# Mutating a minibinder against a Bacillota phosphoesterase

The target is a phosphoesterase from Bacillota, possibly a single domain of it: MRVLVMSDSHGGLSEIRLAARAAGEIDCALHLGDFAGDARALASLLKAPVHAVRGNCDASPGYETEKVVTLAGARIFMTHGHLYGVKSGVWALAERAEALGCAAALYGHTHVSSVAAQGPMLLVNPGSPSRPVLGRKRSVAVLEIENGDVRPRIITF

The starting binder has 81 residues: QRSAAERRFYRNLRAFLRRVERDPENRALARRWLRYLEQGGSPDVREDVEFVRRWLTRRFKDDPELLREVLRIIRDFERAQ

Here is the predicted structure of the unmutated complex.
Amino acid sequence: MRVLVMSDSHGGLSEIRLAARAAGEIDCALHLGDFAGDARALASLLKAPVHAVRGNCDASPGYETEKVVTLAGARIFMTHGHLYGVKSGVWALAERAEALGCAAALYGHTHVSSVAAQGPMLLVNPGSPSRPVLGRKRSVAVLEIENGDVRPRIITF
Amino acid sequence: QRSAAERRFYRNLRAFLRRVERDPENRALARRWLRYLEQGGSPDVREDVEFVRRWLTRRFKDDPELLREVLRIIRDFERAQ
């Protein structure tokens, strides 16, 4: 199963379209907020289901701040990350995801892509397709998930 | 380089996780830990002891037999320090 992870797209429809092309074939997508509403454009482009959580710039009350989704036998924690202080470290995020029985924690907010770990907990930030930090490329992540195994990659474009 | 006590800790932890893997309810957890350990775990064994203490004791808090095994693995390492 191939899963696209996007965060901090900030209404950049052209960049979302470029990211969807760069990602290739996708079975499902996860949008981590800023703006959660960009998930509708993403769903239309991919012709695939999209789950979303809201970020710190989202005004809409219609999205949760965090979610657990189960994909191909893996429990995956989704959050924007602003409520976990991810600009200062990821230990609180890892603790929450582990307490919820997750194999991976996905976060955004920093606009800097990352694949890292805290012990056996995988932590993935897709970066931003539209507003990368200066000196960084636009990015998303792809998760390849088989039998509960999560293999992340950062896609730059 | 790992000491004899450190090697025993990981051997006992892997053996425990391979047993737990046989139960479908625990299989995903066990496989995630085993993959992590195959990659060498932490450079500082005490970090992995702390992940075991915090995360595996929580996971098995309602299974007294498995909880006792987790605590024994931790205790045997700590007594060798």

The binder's second and third helices face a site where the target's helical Glu95 and Glu98 lie beside a strand and loop carrying Gln118, Gly119 and Pro120. Every structure and binding outcome here is computed, not measured. Each mutant is built from, and compared with, the best design so far, called the current lead.

## Phe51Ile + Arg54Asn + Trp55Pro + Arg58Lys

Binder Phe51 rests on target Gln118 and Gly119, while Trp55 and both arginines engage target Glu95. What would you expect from these mutations?

Expect much weaker binding, with no reliable pose predicted. Proline probably disrupts the third helix just as its other contacts are altered.

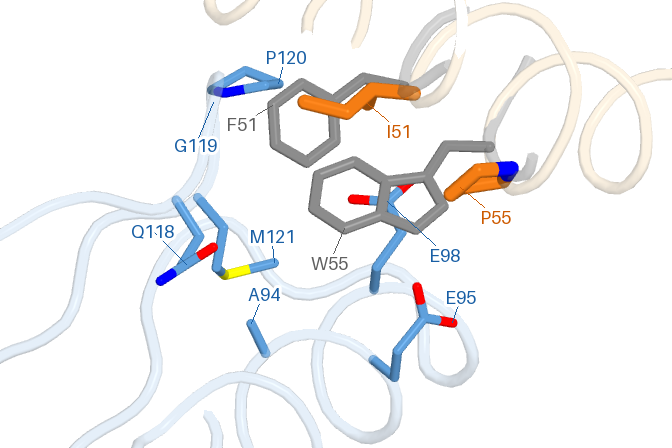
Trp55Pro and Phe51Ile, laid onto the earlier pose near target Glu95 and Gln118, with old side chains gray, new ones orange and target residues blue. Here and below, any dashes link polar atoms that lie close in one sampled model; the text counts only contacts that most of the models share.

## Leu29Met + Glu47Ser + Trp55Thr + Lys61Arg

Binder Trp55 spans target Glu95, Glu98, Gln118, Pro120 and Met121. Leu29 grazes target Glu98; the others make no lasting contact. Does the modelled complex tighten or loosen?

It tightens, and this mutant becomes the current lead. Thr55 touches only the two glutamates, and Arg32 loses its salt bridge, but Phe51 gains target Glu98 and Pro120, and Glu50 reaches target Trp91. Removing the bulky ring may let the helix settle closer.

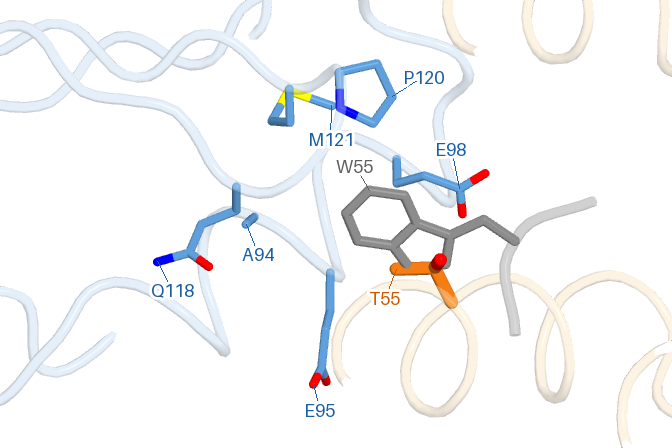
Trp55Thr beside target Glu95, Glu98 and Pro120.

## Ser47Val + Phe51Met + Arg59Leu

Binder Ser47 brushes target Gln118, Phe51 lies between target Trp91 and Pro120, and Arg59 pairs with target Glu98. Is the change neutral?

No, it is predicted to be very detrimental, leaving no dependable pose. Flexible methionine may replace a flat ring poorly, and leucine cannot form a salt bridge.

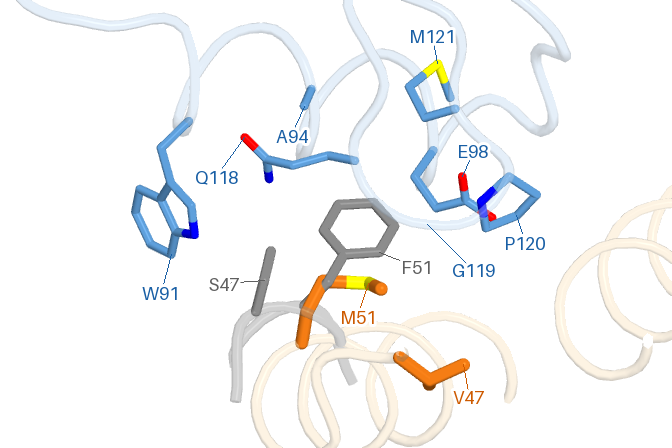
Phe51Met and Ser47Val near target Trp91 and Gln118.

## Met29Gln + Glu50Pro + Phe51Ser + Arg54Thr

Binder Glu50, Phe51 and Arg54 all touch target Trp91, Arg54 also pairs with target Glu95, and Met29 is peripheral. Is this a worse binder?

Yes, far worse in the model, which finds no convincing placement. Serine gives up the ring's packing, and proline likely distorts the helix.

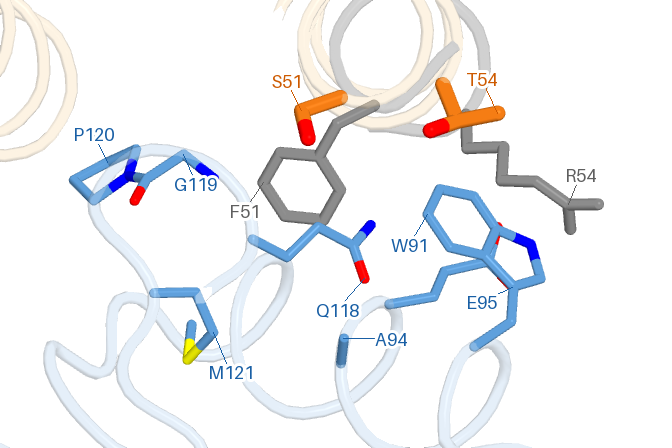
Phe51Ser and Arg54Thr near target Trp91 and Glu95.

## Ala28Glu + Gln39Ala + Phe51Trp + Arg54Ala

Binder Phe51 sits centrally, Arg54 bridges to target Glu95, and the other two have no regular partner. Would binding be unaffected?

No, predicted binding rises, giving a new current lead. Trp51 covers target Trp91, Ala94, Glu95, Glu98, Gln118 and Gly119, and hydrogen-bonds to the Gln118 backbone. Ala54 still touches Trp91, and Ser47 now hydrogen-bonds to Gln118. The larger ring plausibly fills the site better, outweighing salt bridges lost from binder positions 54 and 59.

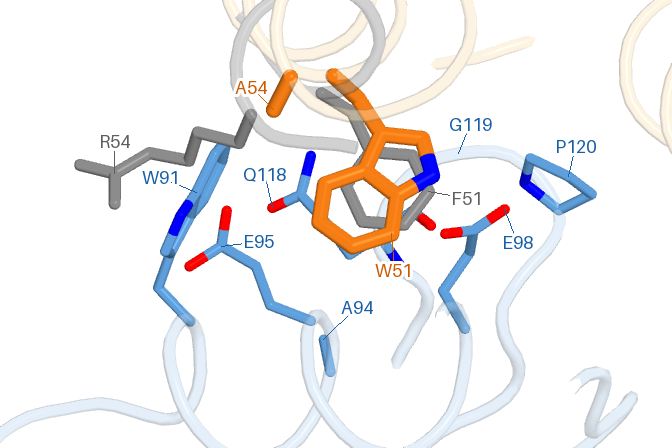
Phe51Trp and Arg54Ala among target Trp91, Ala94, Glu95 and Gln118.

## Arg32Ile + Arg35Pro + Ser47Glu + Arg58Glu

Binder Arg32 leans on target Ala103 and Pro120, and Ser47 bonds to target Gln118. Arg35 skims target Asp149, and Arg58 the target's two glutamates. How would you characterise the effect?

Strongly unfavourable: predicted binding suffers and the pose becomes uncertain. Likely causes are proline in the second helix and added negative charge near an acidic surface.

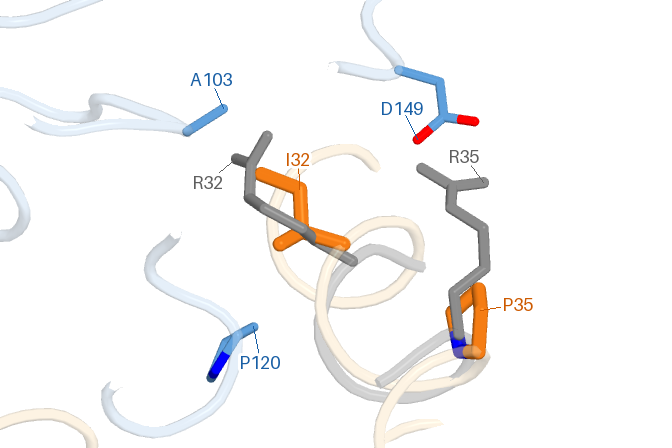
Arg32Ile and Arg35Pro, laid onto the earlier pose near target Ala103, Pro120 and Asp149.

## Trp33Tyr + Ser47Asn + Asp48Leu + Trp51Tyr

Binder Trp33 rests on target Pro120, Asp48 grazes target Gly119, and Ser47 and Trp51 both hydrogen-bond to target Gln118. What should happen?

Expect far weaker binding, with no trustworthy pose in the model. Tyrosine is aromatic but smaller, so packing may thin at two places while the serine's bonds are disturbed.

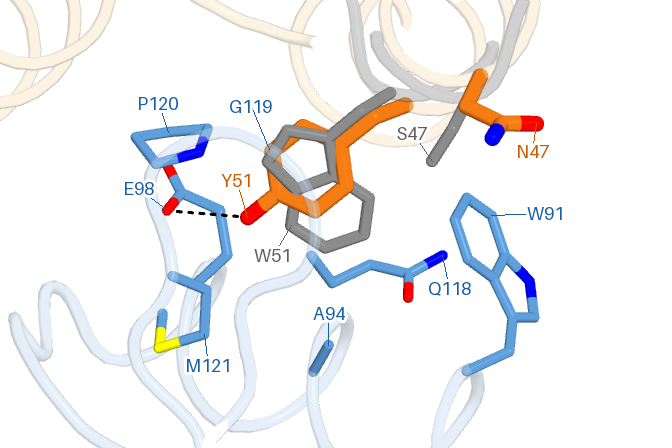
Trp51Tyr and Ser47Asn near target Trp91 and Gln118.

## Arg32Pro + Arg35Thr + Tyr36Trp + Glu50Lys

Binder Arg32 and Tyr36 flank target Pro120, while Arg35 and Glu50 lightly touch target Asp149 and Trp91, respectively. Is the computed complex tighter or looser?

It is looser. Trp36 adds a hydrogen bond to the target's Gly119 backbone and Lys50 lies against Trp91, but Pro32 hardly reaches Pro120. Binder Trp51 and Ala54 also lose packing. Proline may strain the second helix enough to outweigh the gains.

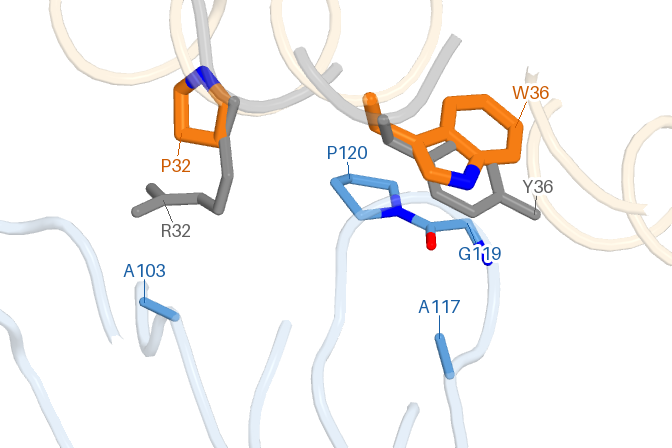
Tyr36Trp and Arg32Pro near target Ala103, Gly119 and Pro120.

## Arg32Val + Trp33Ala + Ser47Gln + Arg58Lys

Binder Arg32 and Trp33 both contact target Pro120, Ser47 holds target Gln118, and Arg58 sits at the margin. Is this neutral for binding?

No, the predicted harm is large, and no clear pose emerges. Two short side chains probably leave the target's loop poorly covered.

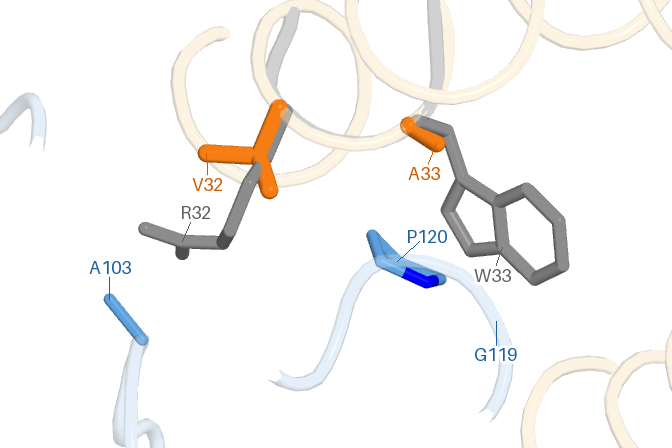
Arg32Val and Trp33Ala, laid onto the earlier pose near target Ala103 and Pro120.

## Glu38Asp + Ser47Asp + Trp51Phe + Ala54Arg

Binder Ser47 and Trp51 bond to target Gln118, Ala54 touches target Trp91, and Glu38 has no steady contact. Does this mutant bind worse than the current lead?

Yes, it is predicted to bind worse. Phe51 packs broadly and Arg54 regains its salt bridge to target Glu95, but neither Asp47 nor Phe51 hydrogen-bonds to Gln118. Those bonds may be worth more here than the restored charge pair.

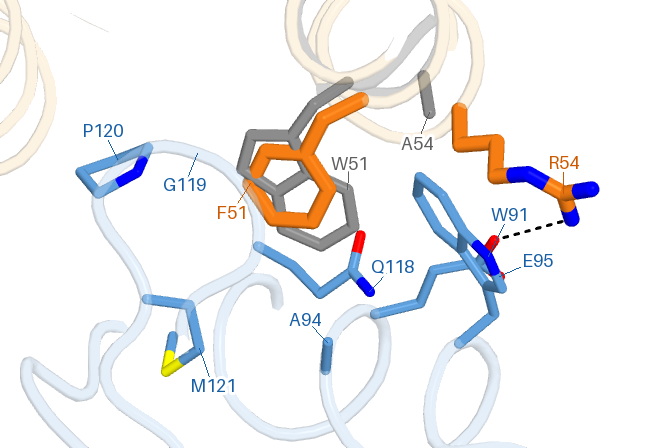
Trp51Phe and Ala54Arg near target Trp91, Glu95 and Gln118.

## Arg32Trp + Ser47Ala + Arg58Asn

Binder Arg32 lies on target Ala103 and Pro120, Ser47 bonds to target Gln118, and Arg58 is near the target's glutamates. Would binding stay the same?

No, computed binding drops sharply, without a credible pose. Alanine lacks the serine's hydroxyl, and tryptophan may crowd the space that slender arginine occupied.

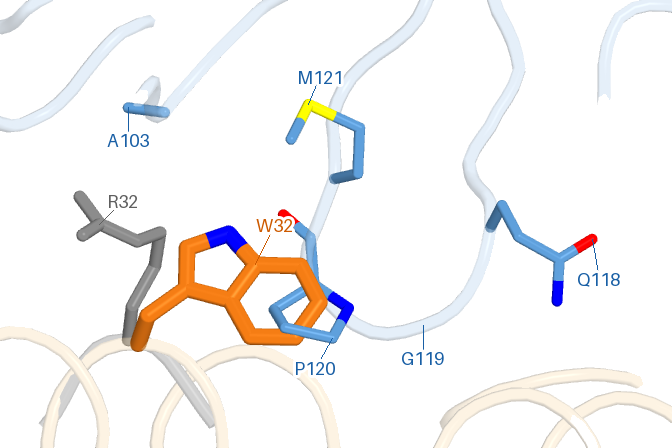
Arg32Trp, laid onto the earlier pose near target Ala103 and Pro120.

## Glu28Asn + Ser47Ile + Trp51Leu + Arg58His

Binder Ser47 and Trp51 grip target Gln118, whereas Glu28 just reaches target Gly73 and Arg58 brushes the target's glutamates. What is the effect on binding?

Very unfavourable in the prediction, which settles on no firm pose. Neither isoleucine nor leucine offers a side-chain hydrogen bond, and leucine likely underfills the tryptophan's place.

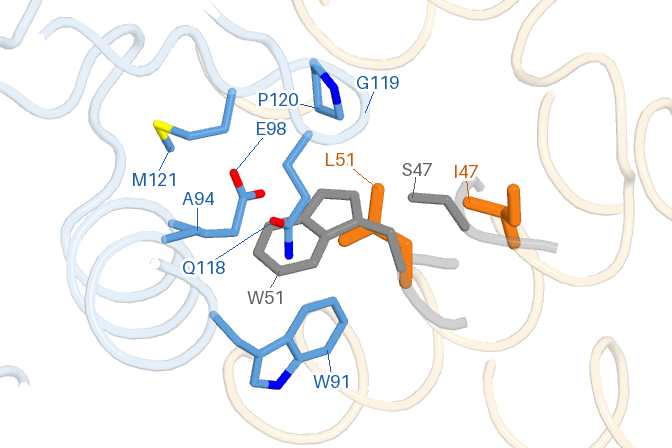
Trp51Leu and Ser47Ile near target Trp91 and Gln118.

## Glu28Leu + Trp51Phe + Thr55Trp

Binder Glu28 grazes target Gly73, Trp51 fills the centre, and Thr55 touches target Glu98. What would you expect with the original aromatic pair restored?

Expect much weaker predicted binding. Trp55 packs widely and hydrogen-bonds to target Glu95, but the pose shifts, Phe51 covers less, and Ser47 loses its bond to target Gln118. Bulk at position 55 seems to displace the helix.

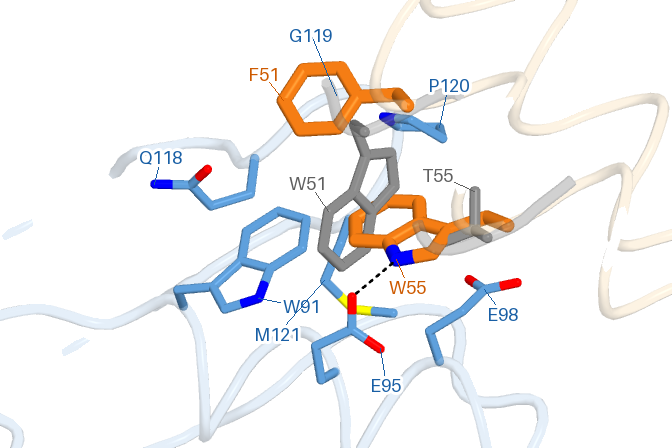
Trp51Phe and Thr55Trp near target Trp91, Glu95 and Gln118.

## Arg18Glu + Val52Ala + Thr55Arg

Of these binder residues, only Thr55 consistently touches the target, at Glu98. Do the mutations tighten or loosen the modelled complex?

They tighten it, and this mutant becomes the current lead. Arg55 forms salt bridges with both target Glu95 and Glu98, although Trp51 loses its bond to the target backbone. Charge pairing is the likeliest explanation, but the other mutations could help indirectly.

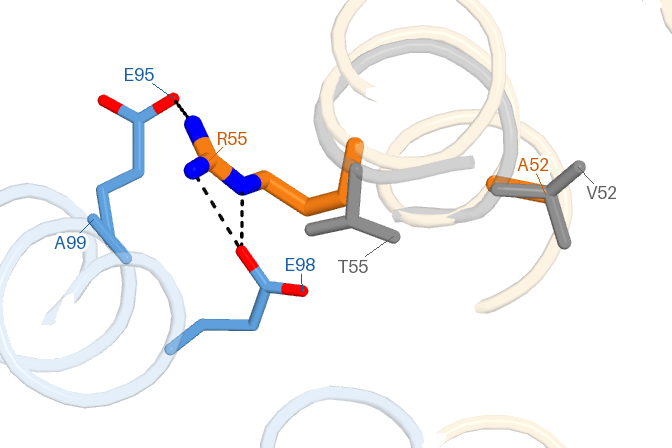
Thr55Arg and Val52Ala near target Glu95, Glu98 and Ala99.

## Arg32Lys + Arg35Glu + Asp48Leu

Binder Arg32 rests on target Ala103, while Arg35 and Asp48 make glancing contact with target Asp149 and Gly119, respectively. Is the change neutral?

No, it is highly detrimental in the model, and no pose is secure. Glu35 might repel Asp149, but such light contacts hardly explain so large a loss.

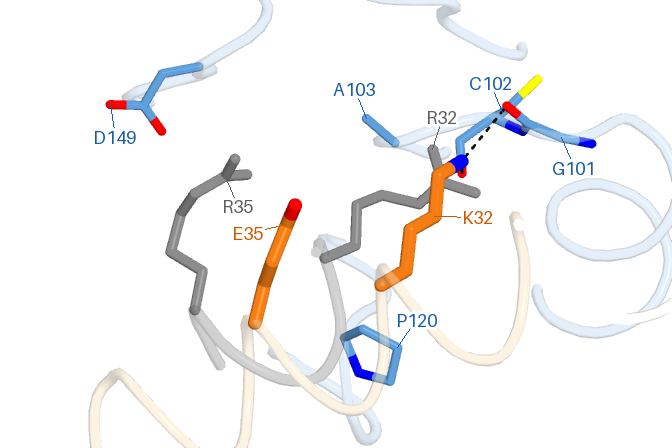
Arg32Lys and Arg35Glu near target Ala103 and Asp149.

## Arg35His + Asp48Asn + Arg55Lys

Binder Arg55 bridges target Glu95 and Glu98; Arg35 and Asp48 lie at the fringe. Is the result a worse binder?

Yes, far worse by prediction, with no reliable pose. Lysine may span two carboxylates less well than arginine does. Yet uncharged threonine was tolerated there, so the other mutations may share the blame.

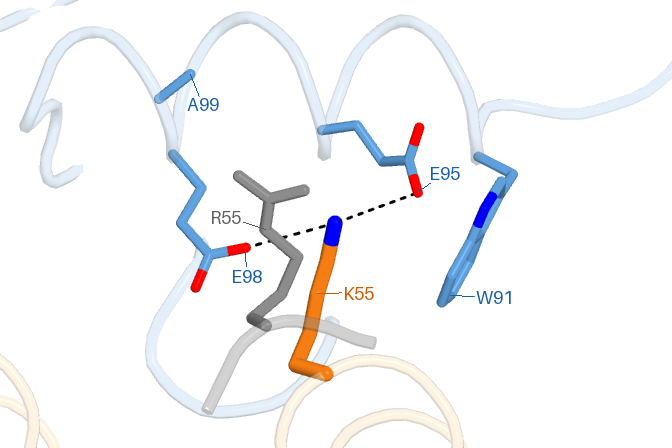
Arg55Lys beside target Glu95 and Glu98.

## Arg35Lys + Ser47Asp + Glu50Leu + Ala54Glu

Binder Arg35 brushes target Asp149, Ser47 bonds to target Gln118, and Glu50 and Ala54 lie against target Trp91. Would binding be left unaffected?

No, predicted binding falls steeply. Lys35 pairs with Asp149, and Leu50 and Glu54 still touch Trp91, but Asp47 loses hold of the target. That loss, together with a new acid near target Glu95, probably accounts for the drop.

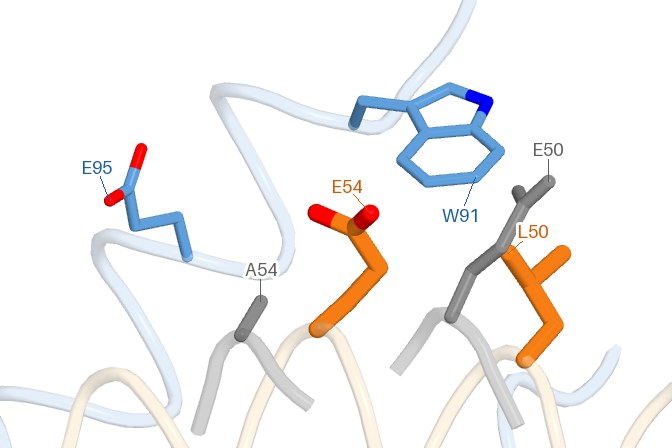
Ala54Glu and Glu50Leu near target Trp91 and Glu95.

## What this target wants

The best design is the mutant that introduced Arg18Glu + Val52Ala + Thr55Arg, which also carries Leu29Met + Glu47Ser + Lys61Arg and Ala28Glu + Gln39Ala + Phe51Trp + Arg54Ala. Its interface is confidently modelled, and it is predicted to bind far better than the start.

Its sequence is: QRSAAERRFYRNLRAFLERVERDPENREMARRWLRYLEAGGSPDVRSDVEWARARLTRRFRDDPELLREVLRIIRDFERAQ

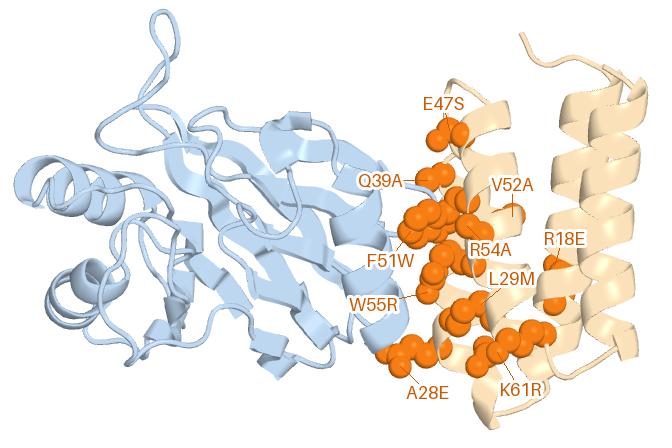
The final complex, with the target pale blue, the binder pale orange and side chains that differ from the start as orange spheres.

Because mutations always came in groups, each preference is an inference. The predictions favor tryptophan at binder position 51, packed between target Trp91, the glutamate-bearing helix and Gln118. They favor arginine at 55, pairing with target Glu95 and Glu98, and a small hydrogen-bonding serine at 47, facing Gln118. Binder Glu50 and a compact Ala54 rest on Trp91. On the second helix, Arg32 meets target Ala103, while aromatic Trp33 and Tyr36 cover Pro120.

The predictions disfavor proline in either contact helix, non-aromatic residues at 51, tryptophan at 55, and added acids facing the target's carboxylates. Every mutant that replaced Arg32, Ser47 or Asp48 also fared worse, so these are best kept.